Side-chain substitutions in a minibinder against an SCP2 domain-containing protein

The site on this SCP2 domain-containing protein from Saccharomycetales mixes nonpolar methionine, phenylalanine and valine side chains with lysines, amides and a glutamate. A binder must cover the nonpolar surface while leaving the polar groups either paired or solvated.

Target sequence: MSFKSEPLLQGIADTLSKNEALKERTLQKTRAIFVFNVKNKEGKAKAWALDLKKAGTLTELKSTEELEELKPDATITIKDGDLRSLIRGKSNPQKLFMSGKLKIKGNVAKAASIETVLKSTRPAKSKL

Starting binder sequence: SEDRERVRAIQRRLVNLLDKYGVDYLELLARAPPGLREAIQRVFIELMEQLQELFDKHERGEPIPEELWERIMRTYREWARLYKEVIQ

Backbone model:
């Protein structure tokens, strides 16, 4: 698997699908669609949509047409290793942003809620 | 370049501030008395917006205006003051 963050992203997707109360709270508090542009060590890129405006899902984007239809509130660009560390609670998203390792395009105010979302949807396994 | 060194210096200041106090924005907000919460939110968002503008200009190789540096430093000083007021 060339993206080490992918199983963790799937864990977040599973949490949102299985925990309806958490999904509804997160939707109400966030009301935004985020795209994560993830780049690995080989220079390959994948994109994931975190829809916390309507669907309450995290899904891989397979085409640019899907991205354009979403109209994300913010697009987050980050390397795979940094994203993995972030989801595992090993890195702080504020520190990554301030050091330039997490880049934001779009609604910066909406993007500030990412930390809350990650804390509430983080797979328990990542802490081990 | 001189802009690259200034960007690195701002990045170091911001990371060092976070490391010095050991609390991030959400924890700072949770610990703050109610009268400071609006200021913490406002100053943090302002700082994020100003840094995004800085990082975008730097990435594109565009010259960074001196007034942007000055705005960032003013906002950074206010941010640092809020840490001190809430934590010590």
């Amino acid at each position: 698997m060339s993206f080490k963050s992918e199983p963790l992203l799937q864990g977040i997707a599973d949490t949102l699908s299985k925990n309806e109360a958490l999904k509804e709270r997160t939707l109400q508090k966030t009301r935004a669609i985020f795209v994560f542009n993830v780049k690995n060590k080989e220079g390959k890129a994948k994109a994931w949509a975190l829809d916390l405006k309507k669907a309450g899902t995290l899904t891989e984007l397979k085409s640019t047409e899907e991205l354009e239809e979403l109209k994300p509130d913010a697009t987050i660009t980050i390397k795979d290793g940094d994203l993995r560390s972030l989801i595992r609670g090993k890195s702080n998203p504020q520190k990554l942003f301030m050091s330039g390792k997490l880049k934001i395009k779009g609604n910066v105010a909406k993007a500030a809620s990412i930390e809350t979302v990650l804390k509430s949807t983080r797979p328990a396994k990542s802490k081990l | 370049s001189e802009d690259r060194e200034r960007v690195r210096a701002i990045q170091r200041r911001l990371v060092n501030l976070l490391d010095k106090y050991g609390v991030d924005y959400l924890e700072l907000l949770a610990r703050a008395p109610p009268g400071l919460r609006e200021a913490i939110q406002r100053v943090f968002i302002e700082l994020m917006e100003q840094l995004q503008e800085l990082f975008d200009k730097h990435e594109r190789g565009e010259p960074i205006p001196e007034e942007l540096w000055e705005r960032i430093m003013r906002t950074y000083r206010e941010w640092a003051r809020l840490y001190k007021e809430v934590i010590q």

All structures and outcomes here come from computation, not experiment. The helical binder has 88 residues, so higher numbers always denote the target, and lower ones the binder unless stated otherwise. Each round modifies the reference, meaning the best design so far, and only improvements are carried forward.

Round 1 combines F44A, L51Y and E59F in helix 3, where Phe44 contacts Gln94, Leu51 contacts Phe97 and Glu59 forms a salt bridge with Lys103. The variant is predicted to be a much weaker binder than the reference. It docks differently, with Tyr51 against Ala109 and Phe59 against a patch that includes target Arg25, Thr26 and Lys29. Lost packing and charge pairing may together undermine the original arrangement.

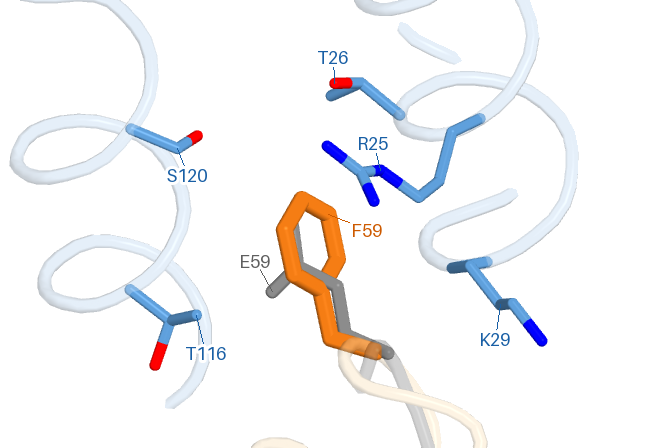
E59F with the old binder laid onto the new pose, showing the old side chain in gray, the new in orange, and target Arg25, Thr26, Lys29, Thr116 and Ser120 in blue. Only one of the repeated predictions is pictured each time, with dashes for its possible hydrogen bonds; the description keeps to bonds found in a majority of the models.

Round 2 makes L18F, D19F and F44D. In helix 1, Leu18 lies against Lys95 and Asp19 pairs with its charge, while Phe44 meets Gln94. After these substitutions, the predicted affinity is lower. The binder repositions, bringing Phe18 to Val108 and Ala109, and Phe19 to the surface around Phe97, possibly because the salt bridge is gone and the new rings favor nonpolar surroundings.

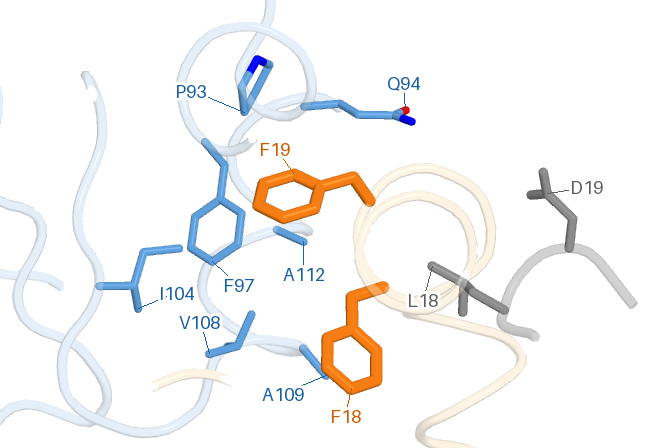
D19F and L18F near target Phe97, Val108 and Ala109, with the old binder laid onto the new pose.

Round 3 tests L18S, replacing the leucine beside Lys95. The computed binding outcome is a loss. Serine only grazes Gln94 and Lys95, and is probably too small and polar to cover their aliphatic portions.

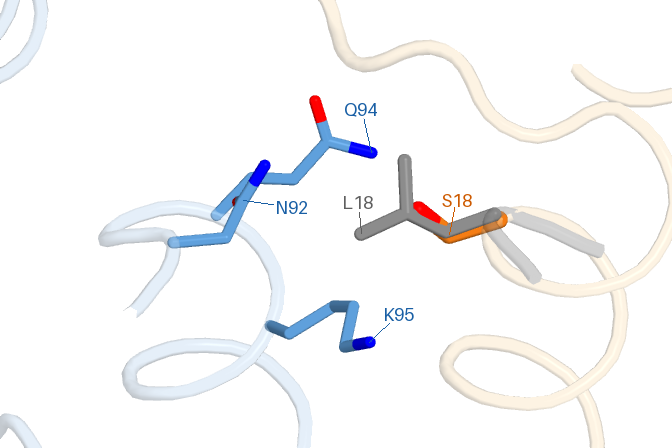
L18S with target Asn92, Gln94 and Lys95.

Round 4 introduces D24T in the loop after helix 1, where Asp24 hydrogen-bonds to Asn92 but sits near the like-charged Glu115. This variant is a stronger predicted binder and becomes the reference. Thr24 stays against Asn92 and hydrogen-bonds to Glu115, while Leu18 gains contact with Gln94. Exchanging charge repulsion for a hydrogen bond is the likely benefit.

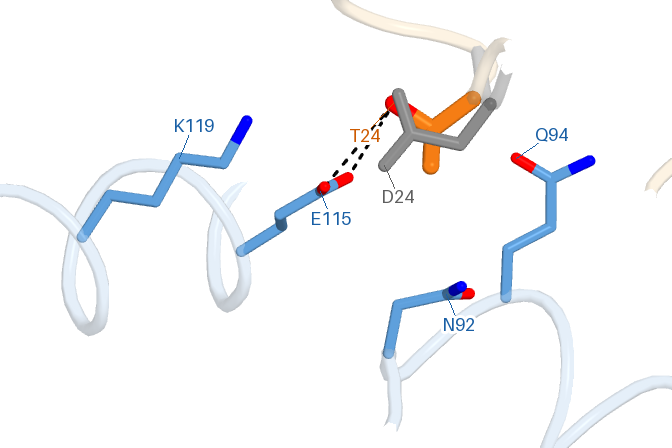
D24T with target Asn92, Gln94, Glu115 and Lys119.

Round 5 applies L14M to a helix 1 leucine that contacts Met98. The modelled affinity falls. Met14 keeps that contact, and Val15 and Phe44 also reach Met98, but Thr24 leaves Asn92 and Leu26 leaves Glu115 and Thr116. The longer side chain may favor one end of the interface at the other's expense.

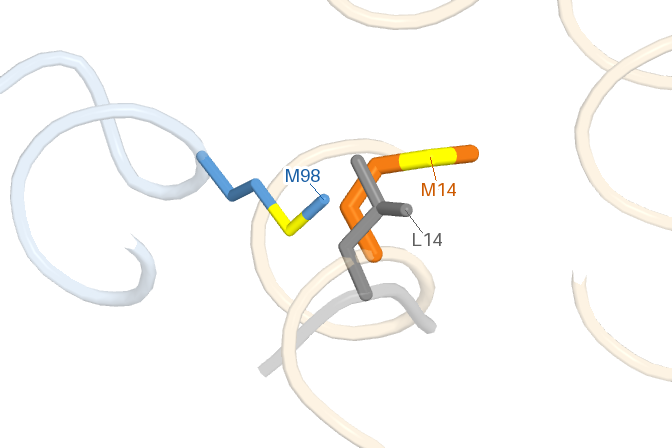
L14M with target Met98.

Round 6 makes Y25I in helix 2, where the Tyr25 backbone hydrogen-bonds to Gln94. The predicted result is a large loss of binding. Ile25 retains the bond and adds packing against Gln94, yet Leu26 separates from Glu115 and Thr116. A side chain branched so near the backbone may displace its neighbor.

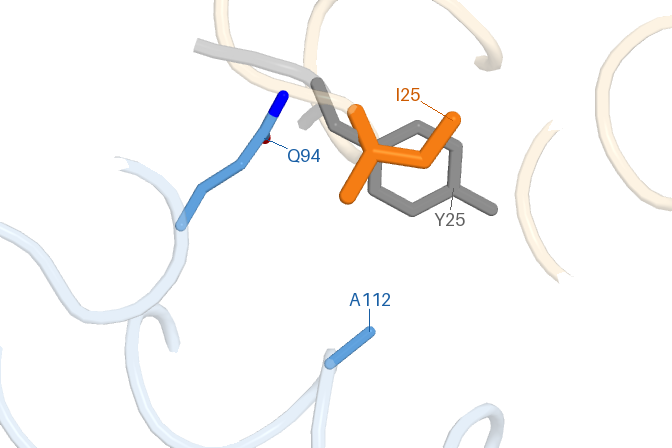
Y25I with target Gln94 and Ala112.

Round 7 combines Q11R, E49R and W79Y. Gln11 in helix 1 hydrogen-bonds to the Ser99 backbone, Glu49 in helix 3 contacts Val108, and Trp79 in helix 4 skims Gln94 and Met98. The variant is expected to bind much more weakly. Both arginines keep the existing packing, but the Ser99 bond disappears, Tyr79 misses Met98, and Thr24 loses packing with Glu115. Any of these could contribute.

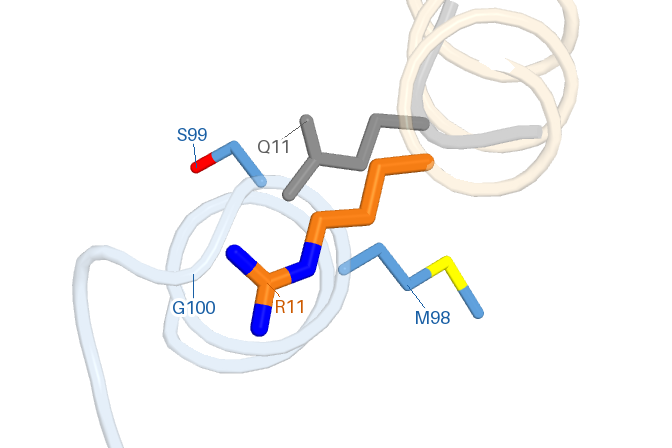
Q11R with target Met98, Ser99 and Gly100.

Round 8 introduces T24D, L26E and F44H, where Thr24 bonds to Glu115, Leu26 covers Glu115 and Thr116, and Phe44 meets Gln94. The computed affinity is lower afterward. Asp24 gains a salt bridge with Lys119, Glu26 hydrogen-bonds to Thr116, and His44 stays on Gln94. Placing both carboxylates beside Glu115 plausibly costs more than the new bonds return.

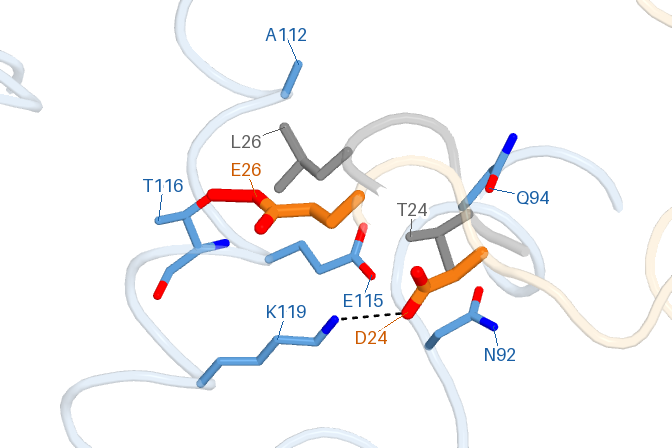
L26E and T24D with target Asn92, Glu115, Thr116 and Lys119.

Round 9 makes L14F, L18F and E59R. Leu14 contacts Met98, Leu18 spans Gln94 and Lys95, and Glu59 pairs with Lys103. Against the reference, the modelled binding outcome is a large loss. Phe14 stays on Met98, Phe18 trades Gln94 for Asn92, and Gln11 shifts from Ser99 to the Met98 backbone. Repulsion between Arg59 and Lys103 may compound the displacement by bulkier rings.

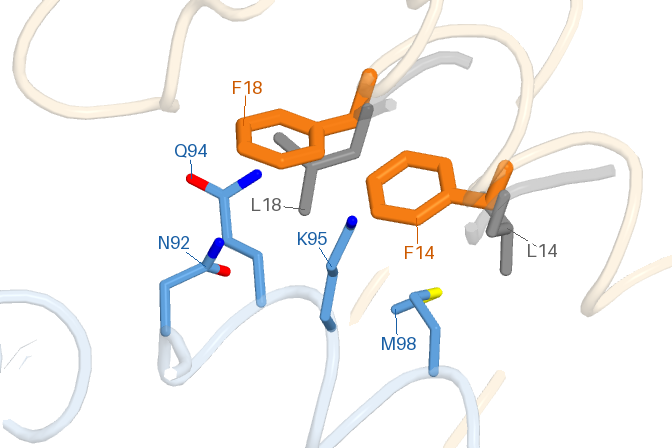
L18F and L14F with target Asn92, Gln94, Lys95 and Met98.

Round 10 combines L14M, Y25M and Q52R. Leu14 contacts Met98, the Tyr25 backbone bonds to Gln94, and Gln52 in helix 3 bonds to the Ile104 backbone. The variant is predicted to bind more strongly, and all three substitutions enter the reference. Met14 remains on Met98, Met25 adds packing with Gln94, and Arg52 lies against Val108 while bonding to the Gly106 backbone. Leu18 now reaches Met98, and the Leu26 backbone bonds to Glu115. Since L14M alone is unfavorable, the benefit probably comes from the other substitutions or from the combination.

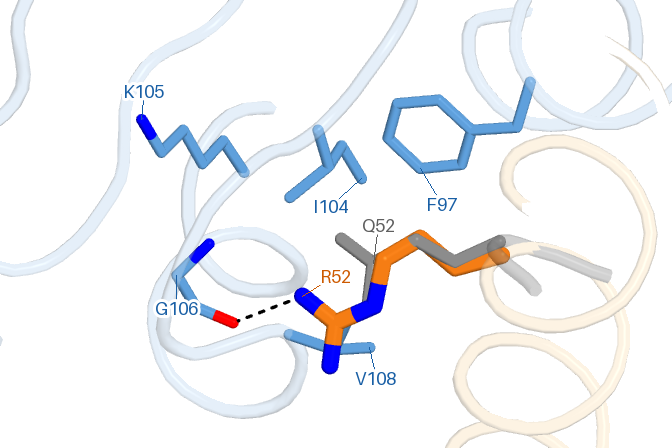
Q52R with target Ile104, Gly106 and Val108.

Round 11 tests W79Y alone, with Trp79 now resting on Met98. The predicted affinity drops sharply. Tyr79 makes no lasting contact with the target, Met25 loses its packing with Gln94, and Leu26 loses its bond to Glu115. The larger indole may both reach Met98 and brace the binder's helices.

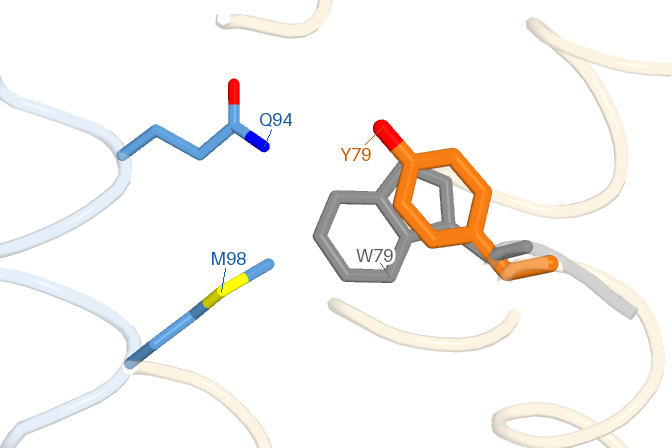
W79Y with target Gln94 and Met98.

Round 12 makes L18F, F44Q and E59F. Leu18 spans Gln94, Lys95 and Met98, Phe44 meets Gln94, and Glu59 pairs with Lys103. The expected effect on binding is a large loss. Phe18 extends to Asn92, but Gln44 scarcely reaches Gln94 and Phe59 finds no stable partner. The lost aromatic packing and salt bridge likely outweigh anything Phe18 adds.

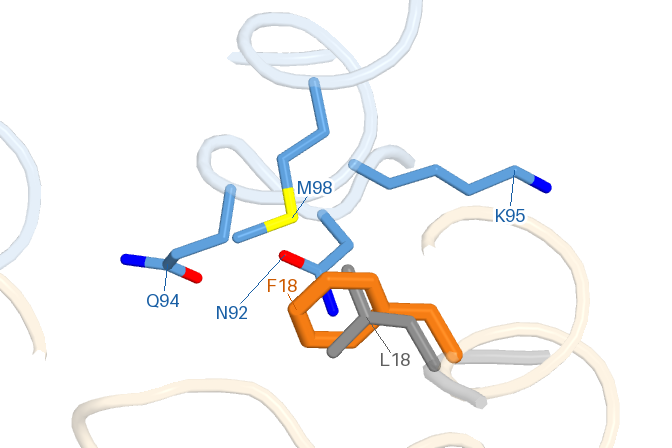
L18F with target Asn92, Gln94, Lys95 and Met98.

Round 13 applies M25Y, restoring tyrosine where methionine lies against Gln94. This variant is a weaker predicted binder. The backbone bond to Gln94 survives, but the packing there is lost, as is the bond from Leu26 to Glu115. This isolates a contribution from Met25, whose flexible, unbranched chain may fit where tyrosine and isoleucine are awkward.

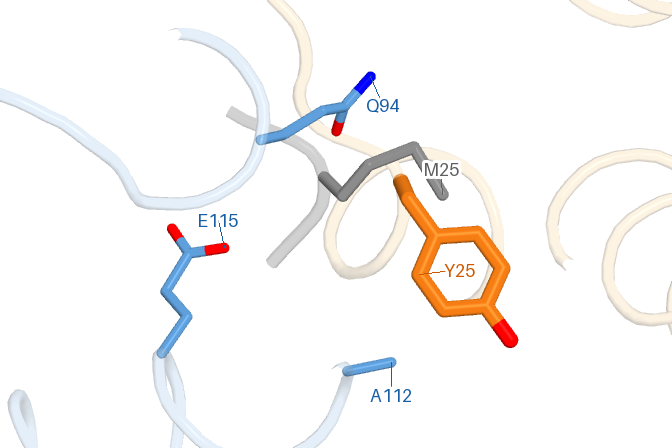
M25Y with target Gln94, Ala112 and Glu115.

Round 14 introduces Q11R, E59D and Q88G. Gln11 bonds to the Ser99 backbone, Glu59 pairs with Lys103, and the terminal Gln88 has no consistent target partner. After these substitutions, the modelled affinity is lower. Asp59 preserves the salt bridge, while Arg11 bonds to the Met98 backbone and Leu18 loses Met98. A shift of helix 1 is a possible cause, though no substitution is isolated.

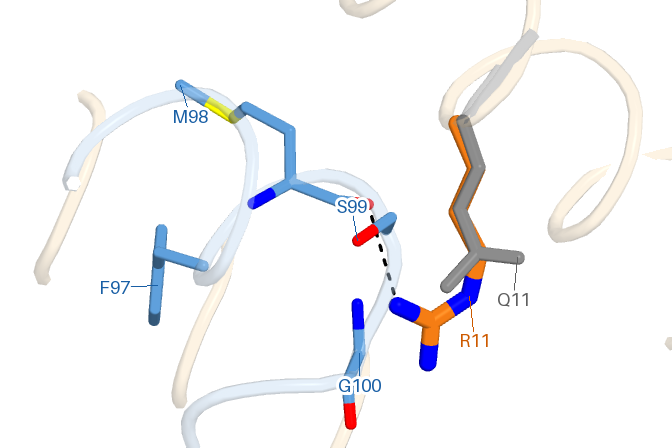
Q11R with target Phe97, Met98, Ser99 and Gly100.

Round 15 combines L26E, F44L and L51G. Leu26 contacts Glu115 and Lys119, Phe44 meets Gln94, and Leu51 brushes Met98. The computed binding outcome is a large loss. Glu26 forms a salt bridge with Lys119 but leaves Glu115, Leu44 stays on Gln94, and Gln11 loses Ser99. Glu115 may repel the new acid, and glycine may loosen helix 3.

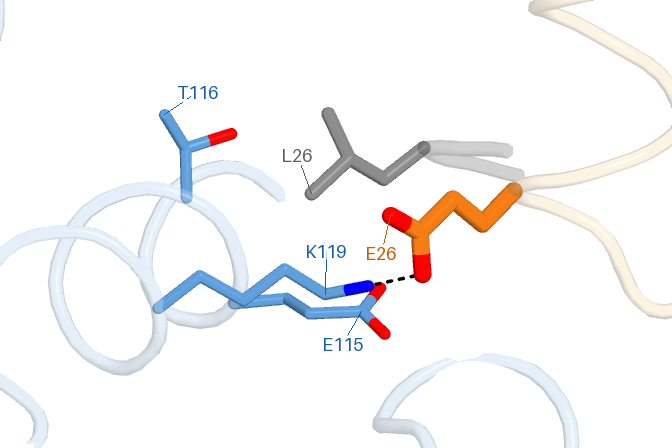
L26E with target Glu115, Thr116 and Lys119.

Round 16 makes L18F, E49R and L51D, where Leu18 spans Gln94, Lys95 and Met98, Glu49 contacts Val108, and Leu51 lies at the edge of Met98. The variant is predicted to be a far weaker binder. It cannot be placed reliably on the target, so contacts offer no explanation. A charge at the formerly nonpolar position 51 is one possible cause.

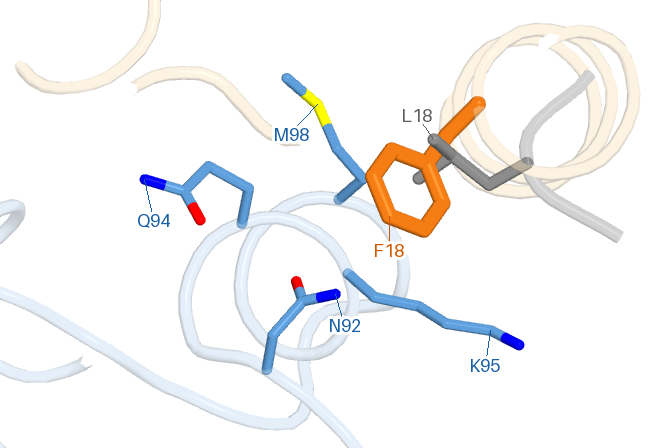
L18F with target Asn92, Gln94, Lys95 and Met98.

Round 17 introduces M14I, D19Q and T24L at the residues that engage Met98, Lys95 and Glu115, respectively. The expected affinity is much lower. The docking is too uncertain to assign contacts, although glutamine cannot preserve a salt bridge and leucine lacks threonine's hydrogen-bonding hydroxyl.

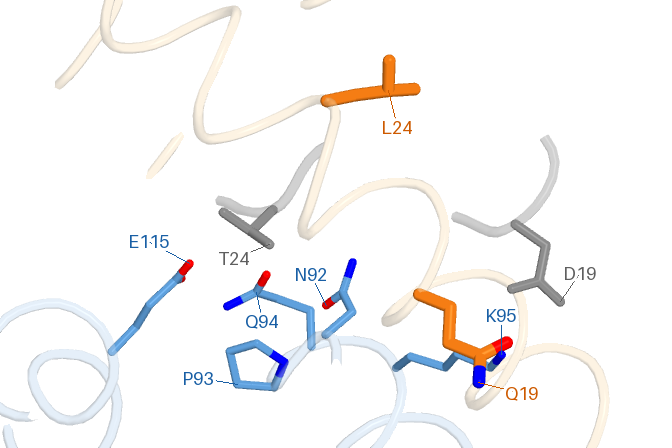
T24L and D19Q near target Asn92, Lys95 and Glu115, with the variant laid onto the reference pose.

Round 18 combines M25R, L47K and F55L. Met25 engages Gln94, while in helix 3 Leu47 grazes Met98 and Phe55 grazes Phe97 and Met98. The predicted binding outcome is a large loss. Arg25 abandons Gln94 to bond with the Ala112 backbone, Gln11 and Val15 leave Ser99, and Lys47 and Leu55 make only marginal contact. Losing the Gln94 anchor may matter, as may disturbed packing within the binder.

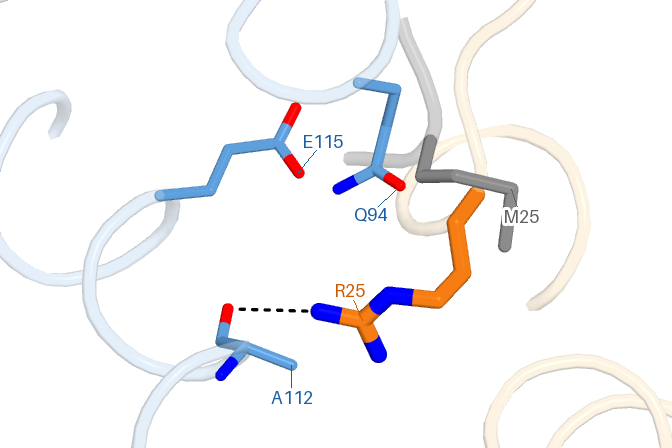
M25R with target Gln94, Ala112 and Glu115.

Round 19 makes Q11W, M14W and T24N, where Gln11 bonds to Ser99, Met14 contacts Met98, and Thr24 engages Asn92 and Glu115. The variant is modelled as a much weaker binder. No dependable bound arrangement emerges, so crowding by the tryptophans on helix 1 remains conjecture.

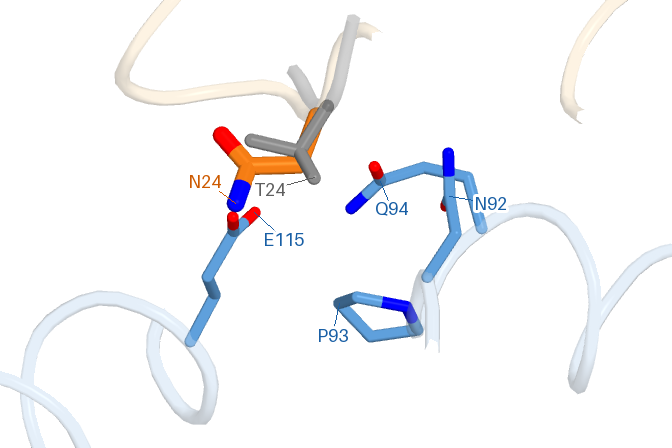
T24N near target Asn92, Gln94 and Glu115, with the variant laid onto the reference pose.

The best design is that of round 10, which carries L14M, D24T, Y25M and Q52R. It has a confidently modelled interface and is predicted to bind much more strongly than the starting design.

Final binder sequence: SEDRERVRAIQRRMVNLLDKYGVTMLELLARAPPGLREAIQRVFIELMEQLRELFDKHERGEPIPEELWERIMRTYREWARLYKEVIQ

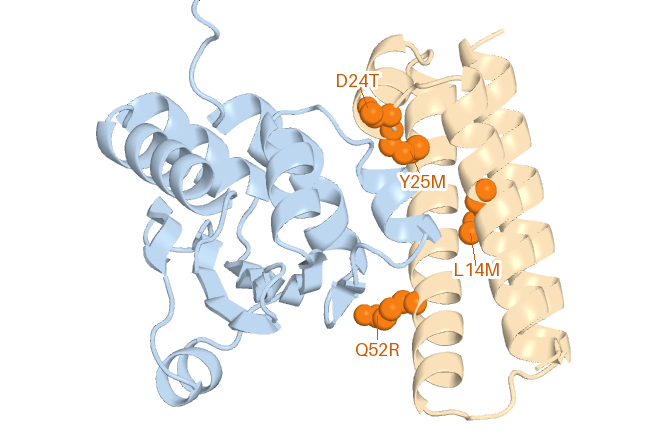
The whole final complex, with the target pale blue, the binder pale orange, and side chains that differ from the start as orange spheres.

The predictions favor a binder that covers target Gln94, Lys95 and Met98 with well-fitted nonpolar side chains. Single substitutions support leucine over serine at binder position 18, methionine over tyrosine at 25, and tryptophan over tyrosine at 79. Beside Glu115, they support a neutral hydrogen-bonding threonine at 24. Met14, Val15, Leu26, Phe44, Ile45 and Met48 complete the nonpolar face, although methionine at 14 shows no benefit by itself.

Around that face, the favored design hydrogen-bonds to the target backbone through Gln11 and Arg52, and pairs Asp19 with Lys95 and Glu59 with Lys103, though these positions are tested only in combination. The predictions argue against an acid at 24 and isoleucine at 25. Less certainly, because the substitutions come in groups, they disfavor an acid at 26, aromatic bulk at 14 or 18, replacement of Gln11, Phe44 or Leu51, and removal of the acids that face the target's lysines.